# A nanobody against a Bacteroidales DUF3990 protein

The starting design is a nanobody (VHH) modelled against a largely helical surface of a DUF3990 domain-containing protein from Bacteroidales.

Target sequence: MAIYYHGSSVLFKSFDLSHALEGDGKVKFGYGVYLTSRYERAAHYAFNKKRPENKDYYVYTVEGPDKTEYNCLWQSPSCPVSESIVSRVKEKLGEDIPVEAIAEGKYFRKYVANRLVGVQESIKKMFGSAPYIGEIALANLLDSIGVDMMAQPFIWKPPFENIDLAIVNEKKVKILKIEKIELDAKKHLVPGSETLVKLE

Starting nanobody: QVQLAETGGGLVQPGGARTLSCAASESFSDFNTSGWYRQAPGKPRELVAEIFRLGFTLYGDSLKGRFTISRDNAANTVNLQMNNLAPEDTALYYCNAGRYEGRDSQNYWGQGTQVTVSS

The predicted pose of the binder on its target:
């Protein structure tokens, strides 16, 4: 188990993906519970441009699965998808996956997401975008084969300890504590502003 | 031990319809996936339909859109509506549910329910 952080302008007791099929949003690097390895980065993301009237900002400290080659669709440039993940996805789909789609995790995600919703010429679409419902379908498939996350570095320097991730199953994310924070004019954490939120 | 129990099998005329139901001893919300497989005599077991935790569904290629899977969370059942049945649909139909704990894969199967399509 590892520690991650989530920033939000909304106070909640648990993460909820149960309304996935009602959404119409775009995903950054996959569908799931969005977390980061850095507190200050989570704090920066607590500001919601679509709800600027919300002036309360929170950082959730959470416990979730460790990142492994077995359970993580890793989306770093020039990093092929692990053979273990490719094999499990091939078995679930019942079809081969083109070598071009295996070459990088982002190509793999987009290819499979498009394939799951029946998009023609899915190999061409892996350089563009996938439909939102395809991203949800992929998250469901990954969950069903023991892949817990899709992740990428936000600092492109080995050993890639600075990551963003989407956990595909919110039941594997446990909230350990919630802190109310303050943001400066540039929406960065005001150091020392953190105060513990007590939950009933 | 998780227990799965299928109901709804039996003899059906060609072109007929039937609903299979699977009940579980645990909540279906505790599984990453659940669904239906079938096995005809002398053939390998094949996927019929699968419903994932967040509601996405996947169907076997040979079904031509005649089958629909659903989950009833209140009744705690996973149901398979089969329409326009043909003799090639004659098989033993199995309920399946699966989940992962880390790398530990847990898969559970029901005993199966026979569907026989005859003239």
């Amino acid at each position: 188990m590892a520690i991650y952080y989530h920033g939000s302008s909304v106070l909640f007791k648990s993460f909820d993906l149960s309304h996935a099929l009602e959404g119409d949003g775009k995903v950054k690097f996959g569908y799931g519970v969005y977390l980061t390895s850095r507190y200050e980065r989570a704090a920066h993301y607590a500001f919601n441009k679509k709800r600027p009237e919300n002036k309360d900002y929170y950082v959730y400290t959470v416990e979730g699965p460790d990142k492994t080659e077995y359970n993580c669709l890793w989306q770093s440039p020039s990093c092929p998808v692990s053979e273990s993940i490719v094999s499990r996805v091939k078995e679930k789909l019942g079809e081969d996956i083109p070598v071009e789609a295996i070459a990088e995790g982002k190509y793999f995600r987009k290819y499979v997401a498009n394939r799951l919703v029946g998009v023609q010429e899915s190999i061409k679409k892996m350089f563009g975008s996938a439909p939102y419902i395809g991203e949800i379908a992929l998250a469901n498939l990954l969950d069903s084969i023991g892949v817990d996350m899709m992740a990428q570095p936000f600092i492109w320097k080995p050993p890639f300890e600075n990551i963003d991730l989407a956990i595909v199953n919110e039941k594997k994310v446990k909230i350990l504590k919630i802190e109310k924070i303050e943001l400066d004019a540039k929406k960065h954490l005001v150091p020392g502003s953190e105060t513990l939120v007590k939950l009933e | 031990q998780v227990q799965l129990a299928e109901t709804g099998g039996g003899l059906v005329q060609p072109g007929g319809a039937r609903t299979l139901s699977c009940a579980a001893s645990e909540s279906f919300s505790d599984f990453n996936t659940s669904g239906w497989y079938r096995q005809a005599p002398g053939k390998p077991r094949e996927l019929v339909a699968e419903i994932f935790r967040l509601g996405f569904t996947l169907y076997g290629d040979s079904l031509k859109g005649r089958f629909t899977i659903s989950r009833d969370n209140a009744a705690n059942t996973v149901n398979l509506q089969m329409n326009n049945l043909a003799p090639e649909d004659t098989a033993l139909y199995y309920c399946n549910a699966g989940r992962y704990e880390g790398r530990d894969s847990q898969n559970y199967w029901g005993q199966g329910t026979q569907v026989t399509v005859s003239s």

Residues are numbered sequentially along each chain, without an antibody numbering scheme. They belong to the nanobody unless marked as the target's.

In CDR2, F52, L54 and F56 gather around target N140, while E50 and R53 form salt bridges. CDR1 meets target D143, S144 and K171, and CDR3 rests against target Y70 and S144 to G146.

All structures, and all verdicts of stronger, weaker or unchanged binding, come from computation rather than measurement. Each step mutates the parent sequence, meaning the best design so far, and is compared with it.

## The CDR2 tip and the CDR3 flank

Step 1. What does L54F do at the tip of CDR2?

Prediction: It is expected to be strongly damaging. L54 lies against target L17 and N140, and its backbone hydrogen-bonds to the latter. With phenylalanine, the nanobody cannot be placed reliably, perhaps because the ring is hard to accommodate in this parent sequence.

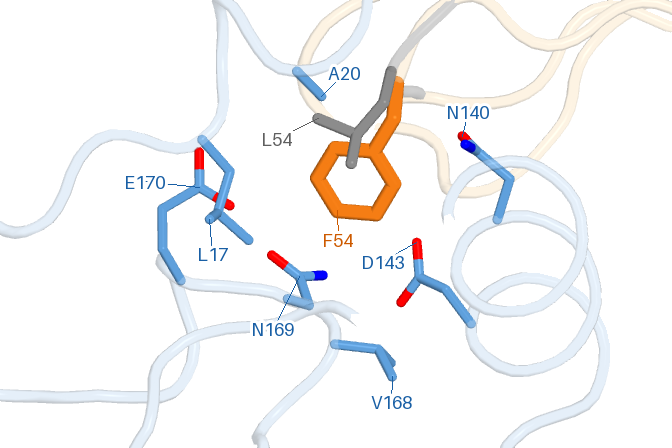
L54F laid onto the earlier pose near target L17, A20 and N140, with the old side chain gray, the new one orange and target residues blue. The close-ups each come from a single predicted structure, whose polar contacts are dashed; the discussion ignores those that don't recur across predictions.

Step 2. How does S105Q in CDR3 fare?

Prediction: The mutation is predicted to be tolerated, with essentially no change. Neither serine nor the longer glutamine keeps a lasting contact with the target, and the parent sequence retains S105.

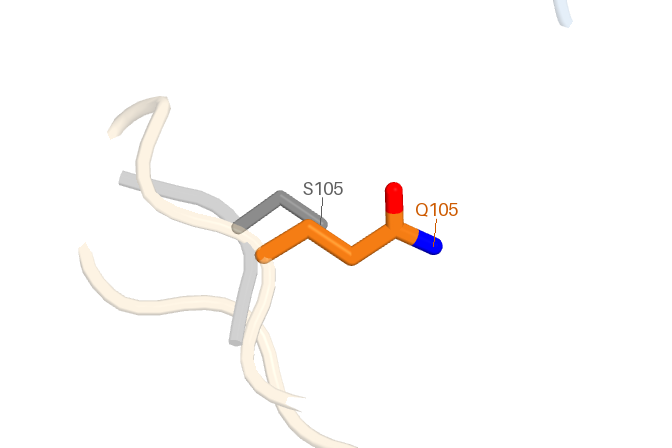
S105Q, with no target residue near enough to be drawn.

## CDR1 and CDR2 around target N140 to S144

Step 3. What follows from S29D/L58I, in CDR1 and CDR2?

Prediction: The pair is computed to be damaging. The S29 backbone hydrogen-bonds to target K171, and L58 grazes target K92. An aspartate near a lysine might seem attractive, but the variant's placement is uncertain and neither mutation can be singled out.

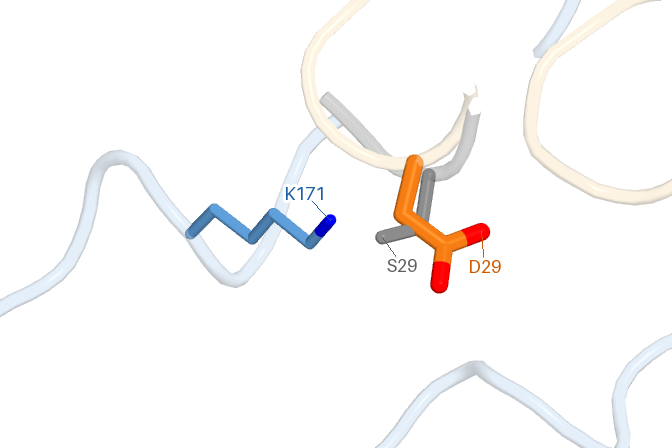
S29D beside target K171.

Step 4. What is the effect of T33H in CDR1?

Prediction: A damaging effect is predicted. The compact T33 rests against target S144, whereas the histidine variant has no dependable pose. The larger ring may compete for room with its present neighbours.

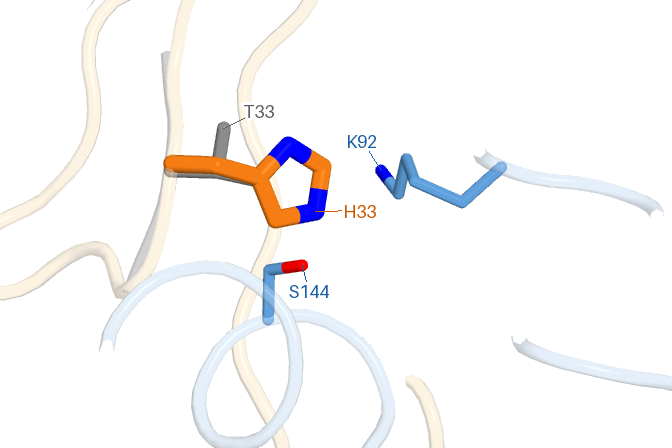
T33H with target K92 and S144.

Step 5. How does CDR2 respond to R53T/F56Y?

Prediction: These mutations are expected to be damaging. R53 forms salt bridges with target D143 and E170, while F56 contacts target L116, A137 and N140. The variant's position is unresolved. Losing the positive charge could be responsible, as could adding a hydroxyl near nonpolar residues.

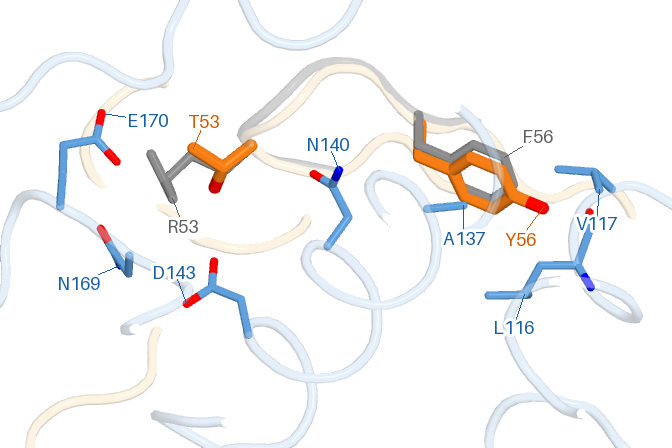
R53T/F56Y laid onto the earlier pose, near target L116, A137, D143 and E170.

Step 6. What happens with N32R/L54F, spanning CDR1 and CDR2?

Prediction: The combination is predicted to be severely damaging. N32 hydrogen-bonds to target D143, and L54 touches target L17 and N140. Both replacements add bulk, and no trustworthy pose emerges. L54F alone fares badly in this parent sequence, so the arginine's share is unclear.

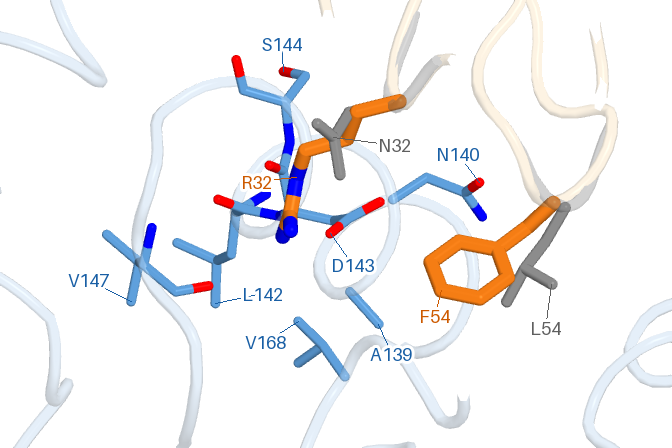
N32R/L54F laid onto the earlier pose, near target N140, D143 and S144.

Step 7. What comes of T33H/F52L, at positions that both face target S144?

Prediction: Together they are predicted to be advantageous, and the variant becomes the parent sequence. H33 still meets target S144, and L52 keeps the phenylalanine's contacts with target N140, L141 and S144. The G55 and F56 backbones gain hydrogen bonds to target N140, and L58 settles against target K92. Since T33H alone is damaging, the smaller leucine may make room for histidine, though F52L is not tested alone.

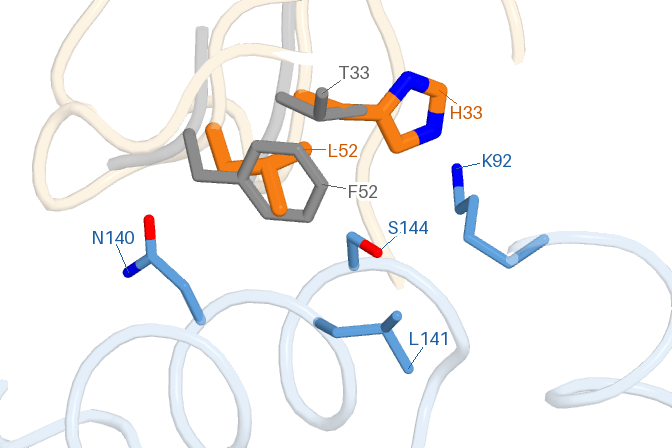
T33H/F52L with target K92, N140, L141 and S144.

Step 8. What does the polar mutation L54Q do in CDR2?

Prediction: It is computed to be damaging. Q54 keeps the backbone hydrogen bond to target N140 and also bonds through its side chain, but loses target L17. G55 and F56 lose their backbone bonds to target N140, and F56 shifts from target L116 to target I133 and I136. The new hydrogen bond apparently does not repay these losses.

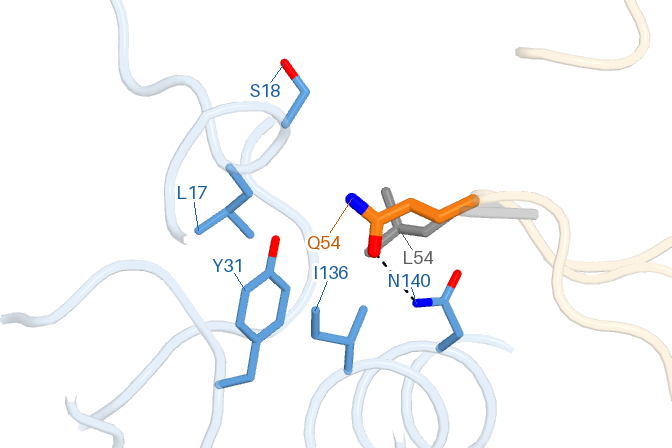
L54Q among target L17, S18, Y31, I136 and N140.

## CDR3 and the target's acidic patch

Step 9. How does G102N/R103L in CDR3 turn out?

Prediction: The expected effect is damaging. G102 has no lasting contact and N102 only brushes target M1, while L103 lies against target Y70 as arginine does. Elsewhere, L54 loses target L17. These small differences do not clearly explain the result.

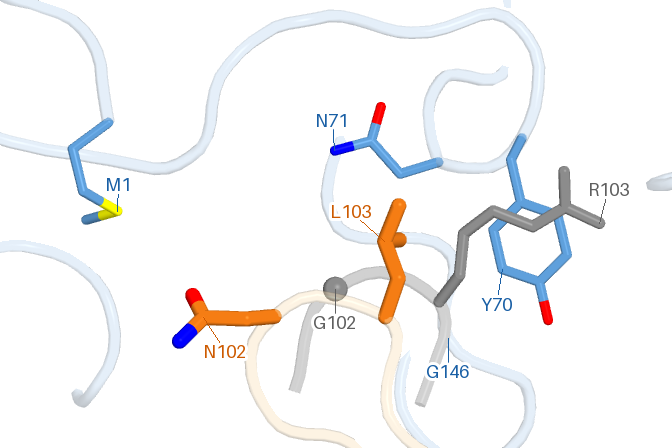
G102N/R103L near target M1, Y70, N71 and G146.

Step 10. What about N32H/R103L, in CDR1 and CDR3?

Prediction: This pair is predicted to be strongly damaging. N32 hydrogen-bonds to the backbone and side chain of target D143, and R103 contacts target Y70. The variant cannot be positioned with confidence. Histidine may fail to match asparagine's bonding geometry, although its effect is not isolated.

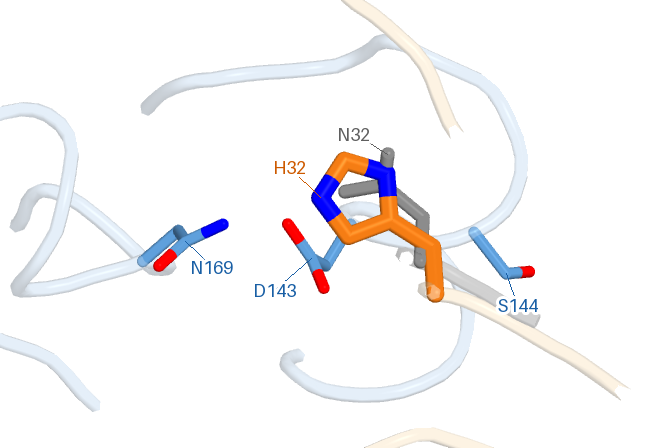
N32H with target D143, S144 and N169.

Step 11. Where does R53Y/G102N, in CDR2 and CDR3, lead?

Prediction: A severely damaging result is computed. G102 makes no persistent contact, but R53 pairs with target D143 and E170 and hydrogen-bonds to the backbone of target V168. The variant has no reliable placement. As in step 5, removing a positive charge from this acidic patch is a plausible but unproven cause.

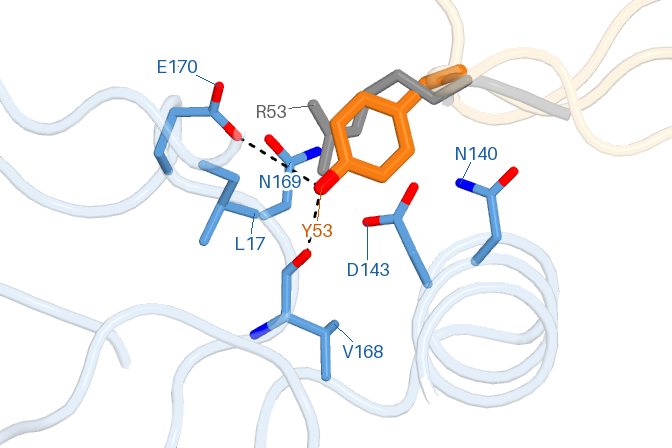
R53Y near target D143, V168, N169 and E170.

## The CDR2 core and its neighbouring loops

Step 12. What does S29Y/L52H do across CDR1 and CDR2?

Prediction: It is expected to be strongly damaging. S29 hydrogen-bonds to target K171, and L52 nestles against target N140, L141 and S144. With no dependable pose for the variant, either tyrosine's bulk or histidine's polarity could be at fault.

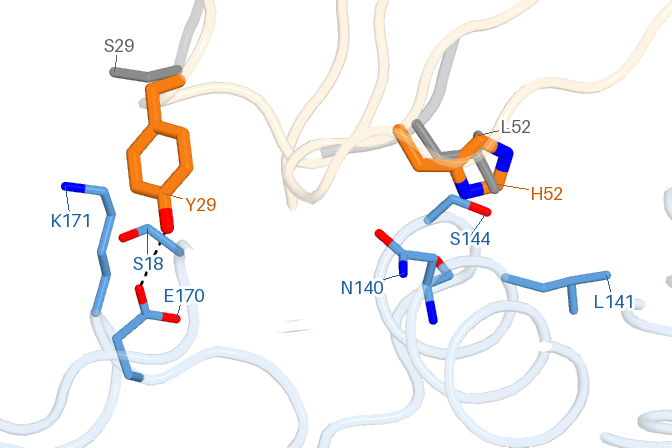
S29Y/L52H with target N140, L141, S144 and K171.

Step 13. How does H33S/L52F fare where CDR1 meets CDR2?

Prediction: The mutations are predicted to be highly damaging. H33 and L52 both touch target S144, and replacing them leaves the nanobody's position uncertain. Alongside steps 4 and 7, this suggests that histidine and leucine fit this surface as a pair.

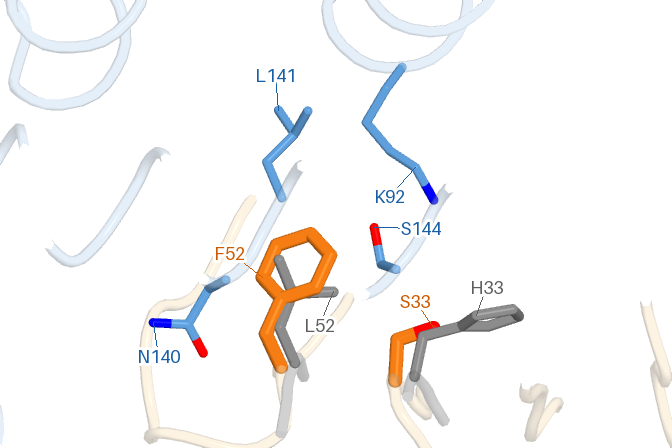
H33S/L52F with target K92, N140, L141 and S144.

Step 14. What results from L54F/D104E, in CDR2 and CDR3?

Prediction: The pair is predicted to be advantageous, and both mutations enter the parent sequence. F54 keeps leucine's contacts with target L17 and N140 and adds target S18, A20, L21 and I136. F56 gains target L21, I133 and I136. In exchange, the S29 backbone bond and D30 salt bridge to target K171 disappear, as does the R53 salt bridge to target D143.

Neither D104 nor E104 holds a steady contact, so broader nonpolar packing is the likelier explanation, though the mutations are not separated here. The contrast with steps 1 and 6 may mean that T33H/F52L lets the ring fit.

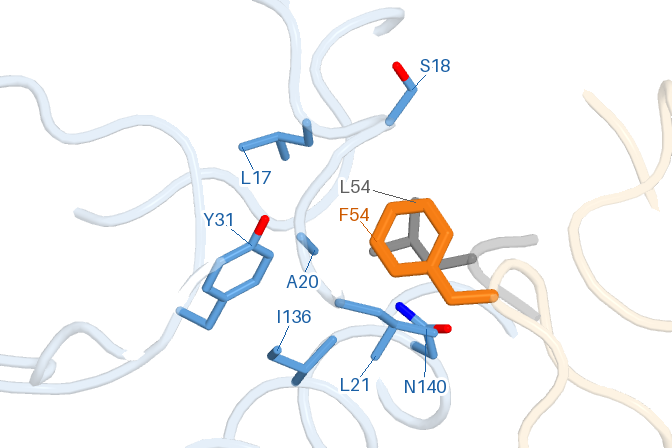
L54F among target L17, S18, A20, L21, I136 and N140.

Step 15. What does S105Q in CDR3 do in this parent sequence?

Prediction: It is computed to be strongly advantageous and is carried forward. S105 now hydrogen-bonds to target K172, and glutamine trades that bond for packing against target S144 and G146. Framework D61 also comes near target E95, a potentially repulsive pairing. Unlike in step 2, position 105 engages the target, which may be why a longer side chain now helps.

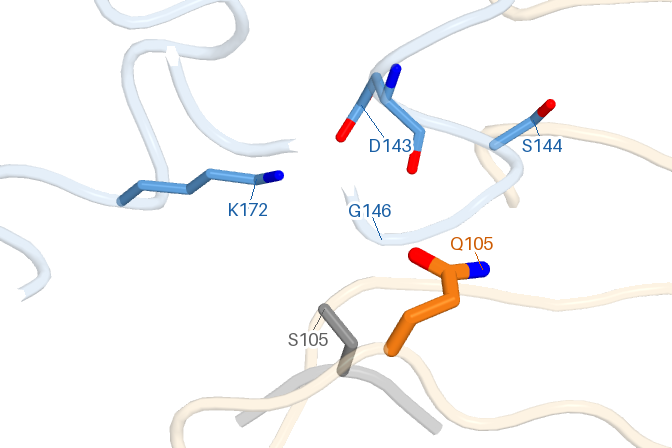
S105Q with target D143, S144, G146 and K172.

## The nonpolar patch and the CDR3 rim

Step 16. How does F54D/Y59G affect CDR2?

Prediction: A strongly damaging effect is expected. In the parent sequence, F54 lies against target I136 and N140, while Y59 skims target L93. The variant cannot be placed convincingly. A charge beside nonpolar surface may be costly, and glycine may loosen the backbone.

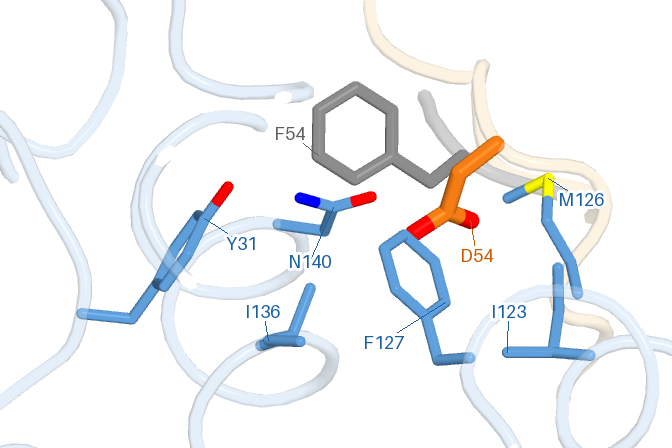
F54D laid onto the earlier pose, near target M126, F127, I136 and N140.

Step 17. What happens when F56V shrinks a CDR2 side chain?

Prediction: The mutation is predicted to be tolerated, with no clear change, so the parent sequence keeps F56. Valine retains target I123, A137 and N140 but loses target I133 and I136. The V56 and F54 backbones gain hydrogen bonds to target S122, and F54 reaches target M126 and F127, which may compensate.

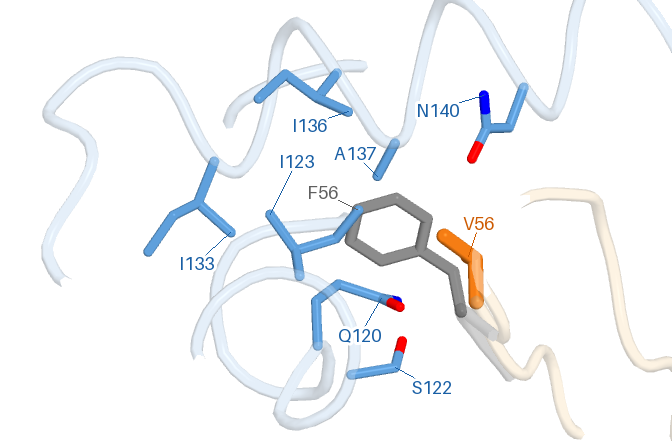
F56V among target S122, I123, I133, I136, A137 and N140.

Step 18. What is the effect of R103I in CDR3?

Prediction: It is predicted to be severely damaging. R103 now rests against target M1, whereas isoleucine finds no lasting partner. The hydrogen bonds from R53 to target N169 and from the F54 backbone to target N140 also vanish. Although D61 no longer sits close to target E95, the mutation appears to unsettle CDR2 from a distance.

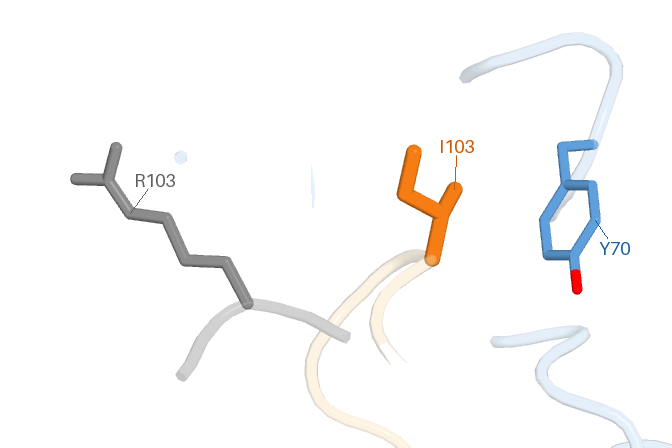
R103I near target Y70, with the old binder laid onto the new pose.

## The whole interface

The best design is the parent sequence from step 15, carrying T33H/F52L/L54F/D104E/S105Q. It is predicted to bind far better than the starting design, and its interface is modelled with confidence.

Final nanobody: QVQLAETGGGLVQPGGARTLSCAASESFSDFNHSGWYRQAPGKPRELVAEILRFGFTLYGDSLKGRFTISRDNAANTVNLQMNNLAPEDTALYYCNAGRYEGREQQNYWGQGTQVTVSS

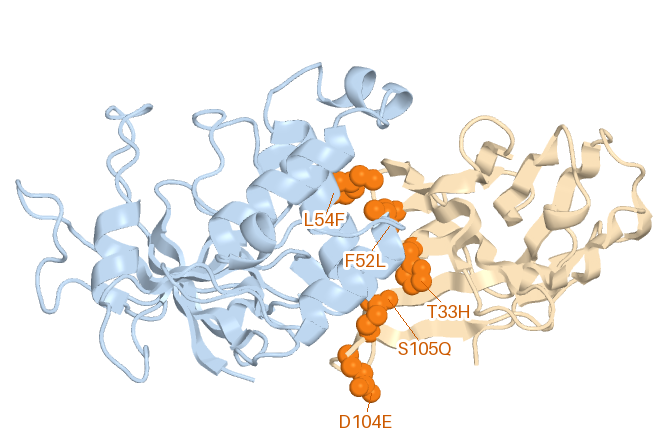
The final complex, with the target pale blue, the nanobody pale orange and the side chains that differ from the start as orange spheres.

The predictions favor a nonpolar CDR2 core on the target helix around N140. L52 covers target N140 and L141, with H33 beside it on target S144. With that pair in place, an aromatic F54 suits target I136 and offers a backbone hydrogen bond to target N140. Position 56 accepts either phenylalanine or valine against target I123 and A137.

Around this core, they favor polar and charged partners: N32 for target D143, R53 for target N169 and E170, and E50 for target K92, which Y37, L47 and L58 also contact. In CDR3, Y100 meets target K172, and the preferred choices are arginine at 103 and glutamine at 105.

They argue against polar or acidic side chains at 54 and branched nonpolar ones at 103. Less directly, since the evidence comes from paired mutations, they discourage enlarging N32, removing the charge of R53 or replacing H33 and L52. These preferences depend on one another, as F54 and Q105 are favored only in designs that already carry H33 and L52.